Side-chain replacements in a minibinder against a phage tail assembly protein

The target, a phage tail assembly protein from Alcaligenes (possibly a single domain of it): MSDVKLLTVQTLSTPINAYGKEHTELRLREPTVADVRALKSLPYSFASEDPVPRPLLDVCARYIARLGEVPESAVDQLGMQDFHTLAWAVVSFFISQGSDPAAQSQA

The starting design, a helical minibinder of 77 residues: SNSRLVAAMVETIKKYGKDAPDIVKQAKSNARVVLKRGTVTENALKLWEAALSVAPDDEELKELVRKAKEQLAKQAQ

Here is the predicted structure of the unmutated complex.
């Protein structure tokens, strides 16, 4: 277990049930090429003259399940604010190559 | 800045694009729309070129990138 990578830990406002347990926290590990190969999609689209990433929410849900090591049915239980926060955390793994963990912790 | 965001998106396409085939579809769809409107930016071209680099045999994307370079050159006149 390494704390130097972009590891996201989210305290959940609405607990979720996974594997017979209630969880009040979800931890996302950093994605790898294998994760991308498995899901065949990035969690955002690009594609305008103004290159703003647009989260692809169905893909984000699949990444949250995979990186958080919970079933997709558990992701379906997330409150919308928790889901939105986690979706952007997923996107940020892919667009934060110029950021370091210390800068993120200050925000 | 937009230039740092574009660079990060280019890096992501290069690293993952062969395993995420929807990127090429998105690039082609975007390029078709932008070229029809007639104003191309360097940042958009960078993203389309990144998509082409992971799908170099896509003939439509090659042509779209070629047209985008021509259009950008005209805008610089």
């Amino acid at each position: 277990m390494s704390d130097v990578k972009l590891l996201t830990v989210q305290t959940l406002s609405t607990p979720i049930n996974a594997y017979g347990k209630e969880h009040t926290e979800l931890r996302l590990r950093e994605p790898t090429v294998a994760d991308v190969r498995a899901l065949k999609s990035l969690p955002y689209s690009f594609a305008s003259e103004d290159p703003v990433p647009r989260p692809l929410l169905d893909v984000c849900a699949r990444y949250i399940a995979r990186l958080g090591e919970v079933p997709e049915s558990a992701v379906d239980q997330l409150g919308m604010q928790d889901f939105h926060t986690l979706a952007w955390a997923v996107v940020s793994f892919f667009i934060s190559q110029g950021s370091d963990p210390a800068a993120q912790s200050q925000a | 800045s937009n230039s740092r965001l574009v660079a990060a998106m280019v890096e992501t396409i290069k690293k993952y694009g062969k395993d995420a085939p929807d990127i090429v579809k998105q690039a082609k769809s975007n390029a078709r729309v932008v070229l029809k409107r007639g104003t191309v930016t360097e940042n958009a071209l960078k993203l389309w070129e990144a998509a082409l680099s992971v799908a170099p045999d896509d003939e439509e994307l090659k042509e779209l990138v070629r047209k985008a370079k021509e259009q950008l050159a005209k805008q610089a006149q």

The site centred on a long target loop running from about Lys40 to Pro53, which presented the nonpolar side chains of Leu42, Tyr44, Phe46 and Pro51. Beside it, target helices contributed Val33, Val36, Arg37, Phe94 and Ile95. The binder met this surface mainly with its first helix, the following loop and its second helix. All structures and effects on binding described here were computed, and none was measured.

The first step put glutamine in place of the binder's Ile13, which rested against the target's Phe46. The variant scored far below the starting design, and no reliable binding pose emerged. A polar amide was probably a poor substitute for a branched hydrocarbon beside an aromatic ring.

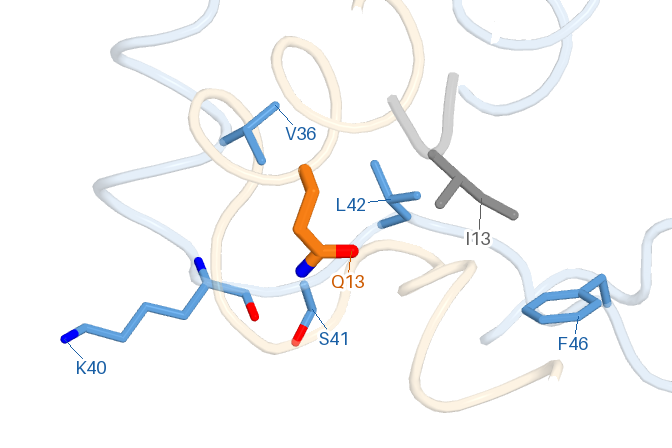
Glutamine in place of Ile13, overlaid on the earlier pose near the target's Leu42 and Phe46, with the old side chain gray, the new one orange and target residues blue. Only one of the repeated predictions is pictured each time, with dashes for its possible hydrogen bonds; the text counts only contacts that most of the models share.

Next came glutamine in place of Glu11, a first-helix residue with no consistent target contact. Predicted affinity was essentially unchanged, and the starting design was kept. Gln11 lay against the target's Gly98, but neither this contact nor the loss of charge seemed to matter at the edge of the site.

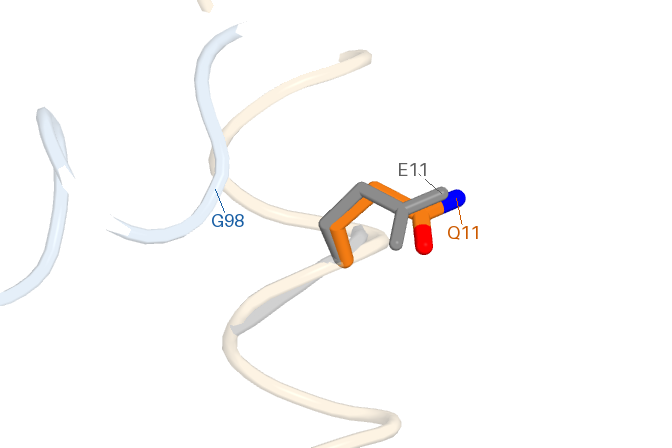
Glutamine in place of Glu11 near the target's Gly98, with the old binder overlaid on the new pose.

The following step tried asparagine in place of Asp22, which sat at the start of the binder's second helix and only grazed the target's Lys40 and Ser41. The modelled interaction got stronger, making this the best design so far. Asn22 packed against Ser41 and formed a hydrogen bond to the backbone of the target's Leu42. Unlike a charged aspartate, asparagine can donate a hydrogen bond, and it is easier to strip of water, so it plausibly suited this stretch of backbone better.

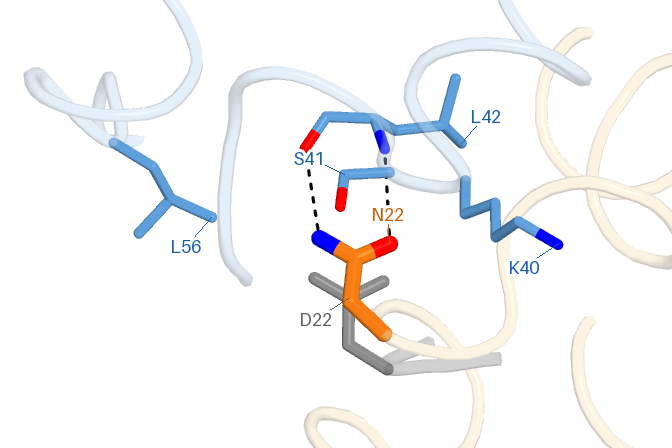
Asparagine in place of Asp22, with the target's Lys40, Ser41 and Leu42.

With Asn22 carried forward, one step combined asparagine in place of Arg4, aspartate in place of Glu11, methionine in place of Asn22 and valine in place of Leu47. Arg4 had no regular partner on the target, Glu11 brushed Gln97, Asn22 held Ser41 and Leu42, and Leu47 reached Phe46 from the third helix. The predicted effect was strongly negative, with no dependable pose. Methionine's side chain could not have made the hydrogen bond of Asn22, but the blame could not be assigned to any single replacement.

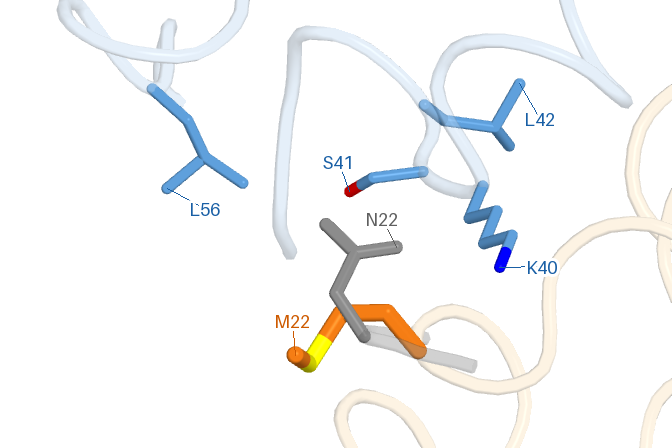
Methionine in place of Asn22, with the target's Lys40, Ser41 and Leu42.

Asparagine was then tested in place of the binder's Ile23, a second-helix residue that touched the target's Leu42 and Phe46. This variant underperformed by a wide margin in silico and could not be placed on the target with confidence. The isoleucine had bridged nonpolar side chains of the loop, and a shorter, polar residue probably left that patch poorly covered.

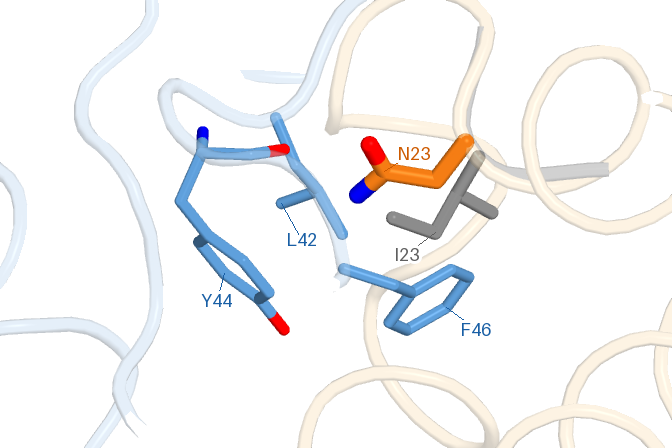
Asparagine in place of Ile23, overlaid on the earlier pose with the target's Leu42, Tyr44 and Phe46.

Another step put glutamine in place of Ala20, in the loop between the binder's first two helices, where the alanine nestled against the target's Ser41 and Leu42. Predicted affinity decreased sharply, and the pose became uncertain. The two loops approached closely here, likely leaving too little room for a long side chain.

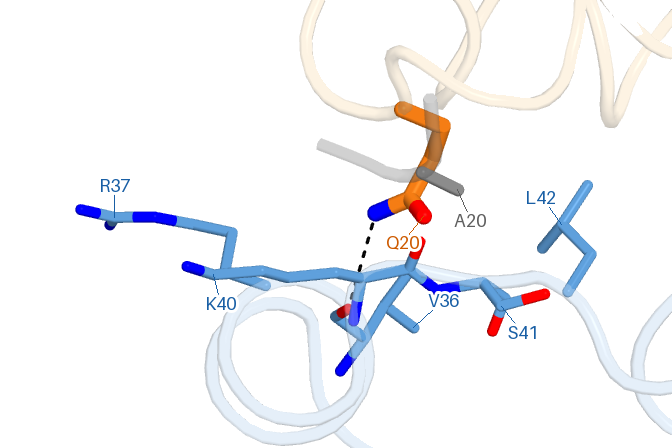
Glutamine in place of Ala20, with the target's Val36, Lys40, Ser41 and Leu42.

Glutamate in place of Leu5 altered the near end of the first helix, where the leucine contacted the target's Val52, Pro53 and Ile95. The variant scored about level with the best design so far and was not adopted. Glu5 only skimmed Pro53 and Ile95, which suggested that the leucine's packing had contributed little, perhaps because it lay at the rim, where a charge could stay in water.

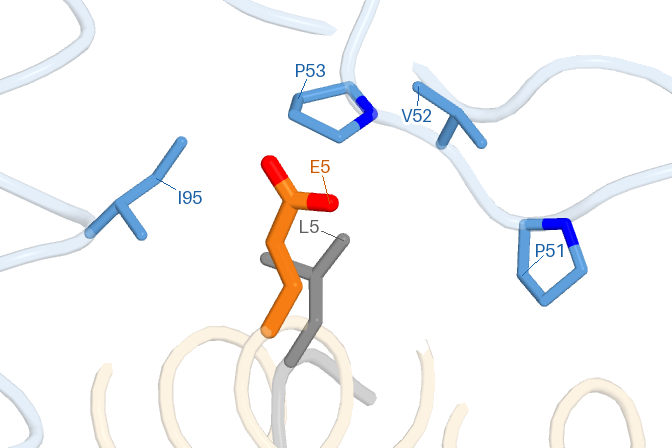
Glutamate in place of Leu5, with the target's Val52, Pro53 and Ile95.

The next step introduced serine in place of Ala20, the neighbour of the target's Ser41 and Leu42. The modelled interaction got weaker. Ser20 kept both contacts and even added a hydrogen bond to the Leu42 backbone, so the contacts alone did not explain the result. One possibility was that the bond failed to repay the cost of burying a hydroxyl that brought no extra nonpolar surface.

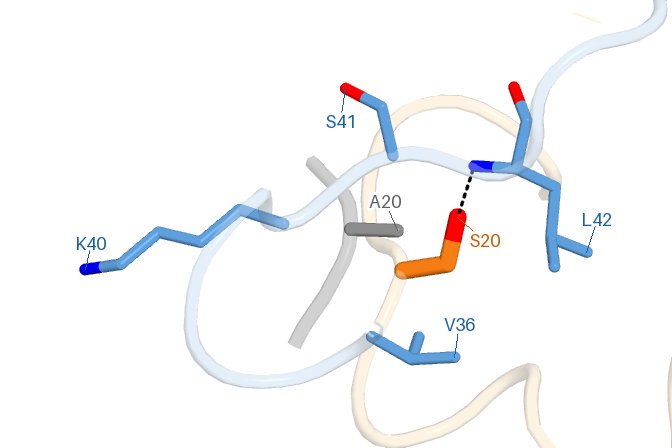
Serine in place of Ala20, with the target's Val36, Lys40, Ser41 and Leu42.

Histidine then went in place of Ala27, a second-helix residue lying against the target's Phe46. It scored below the best design so far. His27 still touched Phe46, and the binder's Thr41 gained a hydrogen bond to the backbone of the target's Glu49. However, the binder's Met9 lost Pro53, Ala20 lost Leu42, and the hydrogen bond from Asn22 to Leu42 disappeared. The bulkier ring seemed to have shifted the binder, loosening its hold elsewhere.

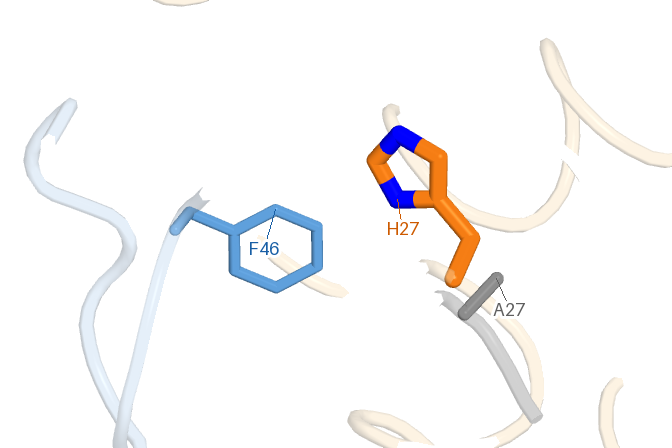
Histidine in place of Ala27, with the target's Phe46.

A further step tried serine in place of Thr12. This first-helix threonine packed against the target's Leu42 and Phe94 and hydrogen-bonded to the Phe94 backbone. Predicted affinity increased, and the variant became the best design so far. Ser12 kept the backbone bond and formed another with the target's Tyr44, although it gave up the threonine's packing and the binder's Leu5 lost touch with Ile95. Removing the methyl group may have let the hydroxyl settle where it could reach both partners.

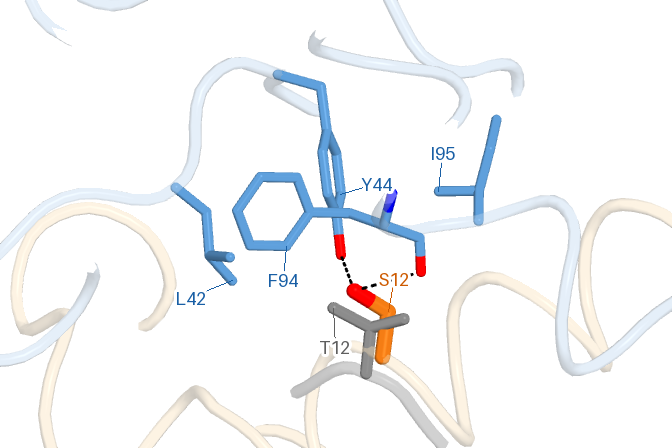
Serine in place of Thr12, with the target's Leu42, Tyr44 and Phe94.

On the design carrying Ser12 and Asn22, the next step placed tyrosine in place of Asn2, phenylalanine in place of Leu5, lysine in place of Ile23 and histidine in place of Asn43. On the target, Asn2 had grazed Asp50 and Val52, Leu5 had met Val52 and Pro53, Ile23 had covered Leu42, Tyr44 and Phe46, and Asn43 had brushed Pro51. The modelled interaction got much weaker, leaving no trustworthy pose. A charge at position 23 was a likely contributor, given the earlier result with asparagine there, though it was not tested alone.

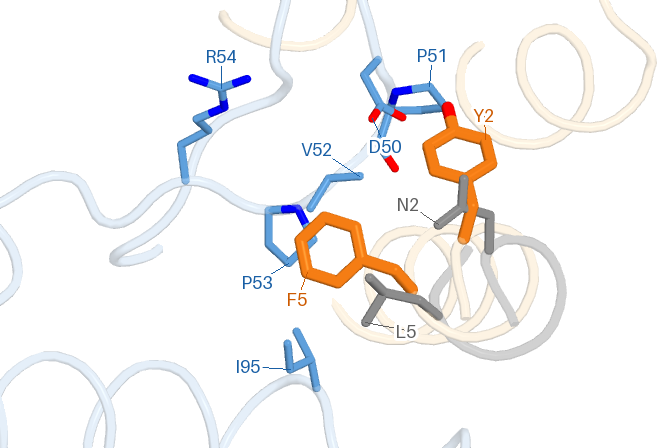
Phenylalanine in place of Leu5 and tyrosine in place of Asn2, overlaid on the earlier pose near the target's Asp50, Val52 and Pro53.

Another combination used tryptophan in place of Tyr16, lysine in place of Pro21, arginine in place of Ile23 and arginine in place of Leu47. Tyr16, at the end of the first helix, sat among the target's Val33, Val36, Leu42 and Phe94. Pro21 touched Lys40, Ile23 lay on Leu42, Tyr44 and Phe46, and Leu47 met Phe46 and Pro51. The variant scored far lower, without a convincing pose. Arginines facing nonpolar surface, a lysine beside the target's Lys40 or crowding by the larger ring could each have been responsible.

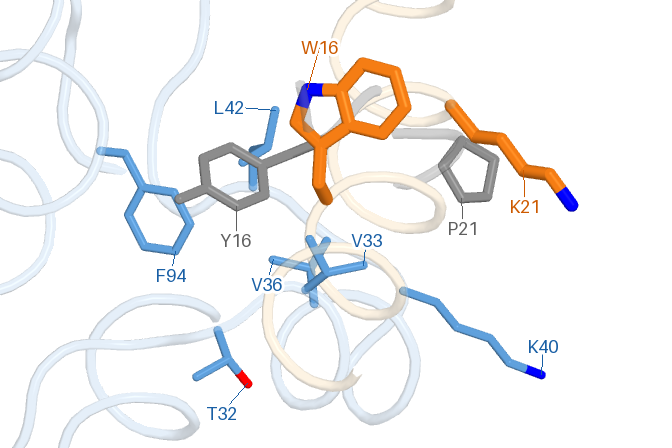
Tryptophan in place of Tyr16 and lysine in place of Pro21, overlaid on the earlier pose with the target's Val33, Val36, Lys40, Leu42 and Phe94.

Then came isoleucine in place of Tyr16, glutamate in place of Asn22, glutamate in place of Gln26 and methionine in place of Leu47. Tyr16 had occupied the target's Val33, Val36, Leu42 and Phe94 pocket, Asn22 had held Ser41 and Leu42, Gln26 had touched Ser45, and Leu47 had met Phe46 and Pro51. Predicted affinity decreased steeply, and no pose was well supported. Losing the ring and turning two amides into acids beside the target loop were both plausible causes, but their effects could not be separated.

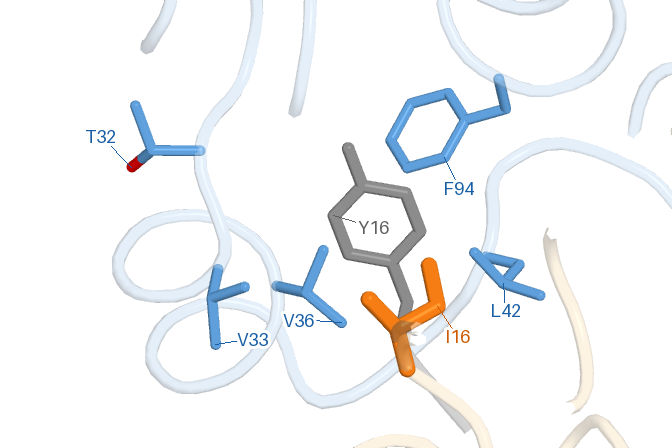
Isoleucine in place of Tyr16, with the target's Val33, Val36, Leu42 and Phe94.

Alanine in place of Tyr16 removed the ring that lay among the target's Val33, Val36, Leu42 and Phe94. This variant underperformed the best design so far in silico. Ala16 reached only Val36, and the binder's Ser12 lost its hydrogen bond to the Phe94 backbone. The tyrosine apparently both filled the pocket and steadied the helix nearby.

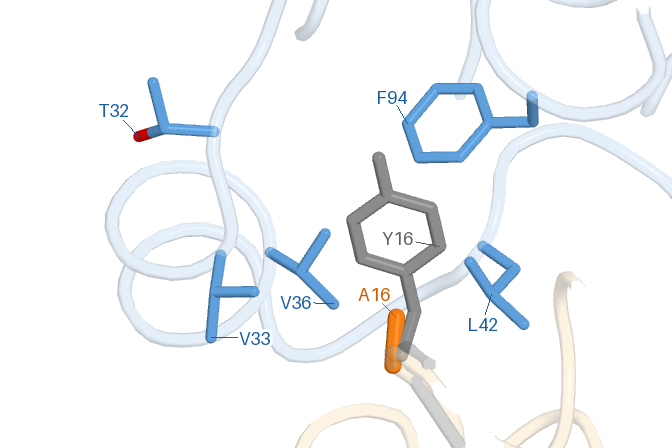
Alanine in place of Tyr16, with the target's Val33, Val36, Leu42 and Phe94.

The following step brought threonine in place of Ala20, glutamate in place of Pro21, isoleucine in place of Ala44 and valine in place of Leu47. In the binder's loop, Ala20 had touched the target's Ser41 and Leu42, and Pro21 its Lys40. In the third helix, Ala44 had barely reached Pro51, while Leu47 had met Phe46 and Pro51. The predicted effect was positive, and all four replacements were carried forward.

Thr20 added Lys40 to the alanine's contacts. Glu21 stayed against Lys40 and formed a backbone-to-backbone hydrogen bond with it, plausibly because it had the backbone NH that proline lacks. Ile44 packed on the target's Glu49 and Pro51, and Val47 kept the leucine's partners. Elsewhere, the binder's Gln26 gained Phe46 as Ile23 lost it, and its Val34 and Thr39 came against Glu49 as its Arg37 stopped packing there. A closer fit at both ends of the target loop may have explained the gain, but no replacement could be credited alone.

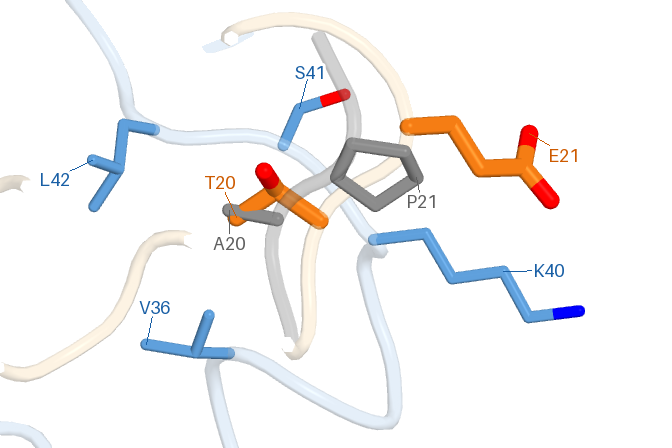
Threonine in place of Ala20 and glutamate in place of Pro21, with the target's Lys40, Ser41 and Leu42.

On that design, lysine was tried in place of Tyr16, the occupant of the pocket lined by the target's Val33, Val36, Leu42 and Phe94. The modelled interaction got far weaker, and no credible pose remained. Alanine had merely left the pocket underfilled, whereas lysine probably also brought a charge into nonpolar surroundings.

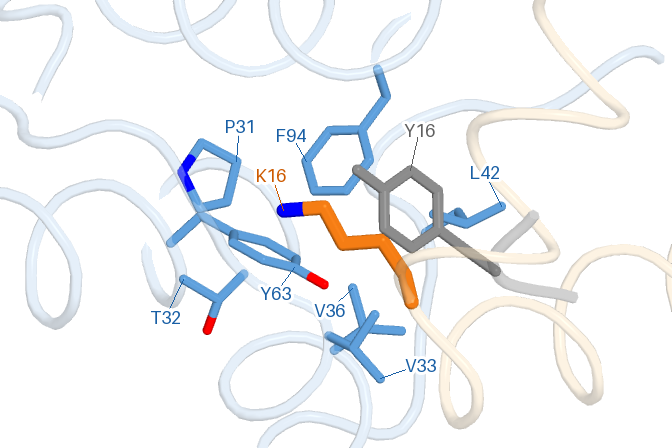
Lysine in place of Tyr16, overlaid on the earlier pose with the target's Val33, Val36, Leu42 and Phe94.

The best design overall carried Ser12, Thr20, Glu21, Asn22, Ile44 and Val47. It scored far above the starting design and had a confidently predicted interface.

Its sequence was: SNSRLVAAMVESIKKYGKDTENIVKQAKSNARVVLKRGTVTENILKVWEAALSVAPDDEELKELVRKAKEQLAKQAQ

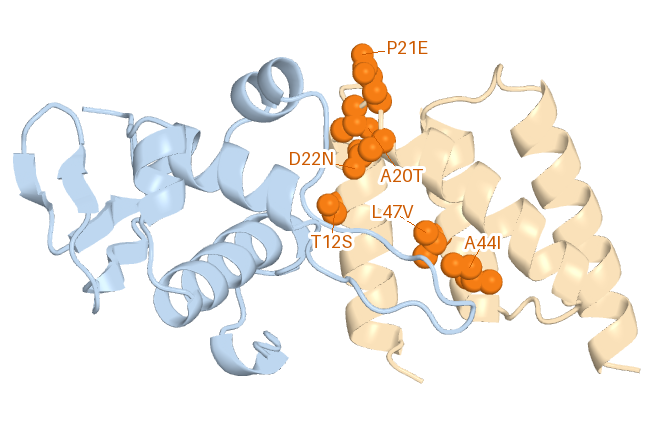
The whole final complex, with the target pale blue, the binder pale orange and the side chains that differ from the start shown as orange spheres.

Taken together, the predictions favored a binder that covered the target's nonpolar patches and hydrogen-bonded to its long loop. They favored tyrosine at binder position 16, in the Val33, Val36, Leu42 and Phe94 pocket, isoleucines at 13 and 23 near Phe46 and Leu42, and a small residue at 27. The preferred polar groups were short and neutral: serine at 12 for the target's Tyr44 and Phe94 backbone, and asparagine at 22 for its Leu42 backbone. Threonine at 20, glutamate at 21 and branched nonpolar residues at 44 and 47 were favored as a set, while positions 5 and 11 tolerated the changes in charge tried there. The choices to avoid, by these predictions, were polar or charged side chains at 13 and 23, alanine or lysine at 16, glutamine or serine at 20, and bulk at 27.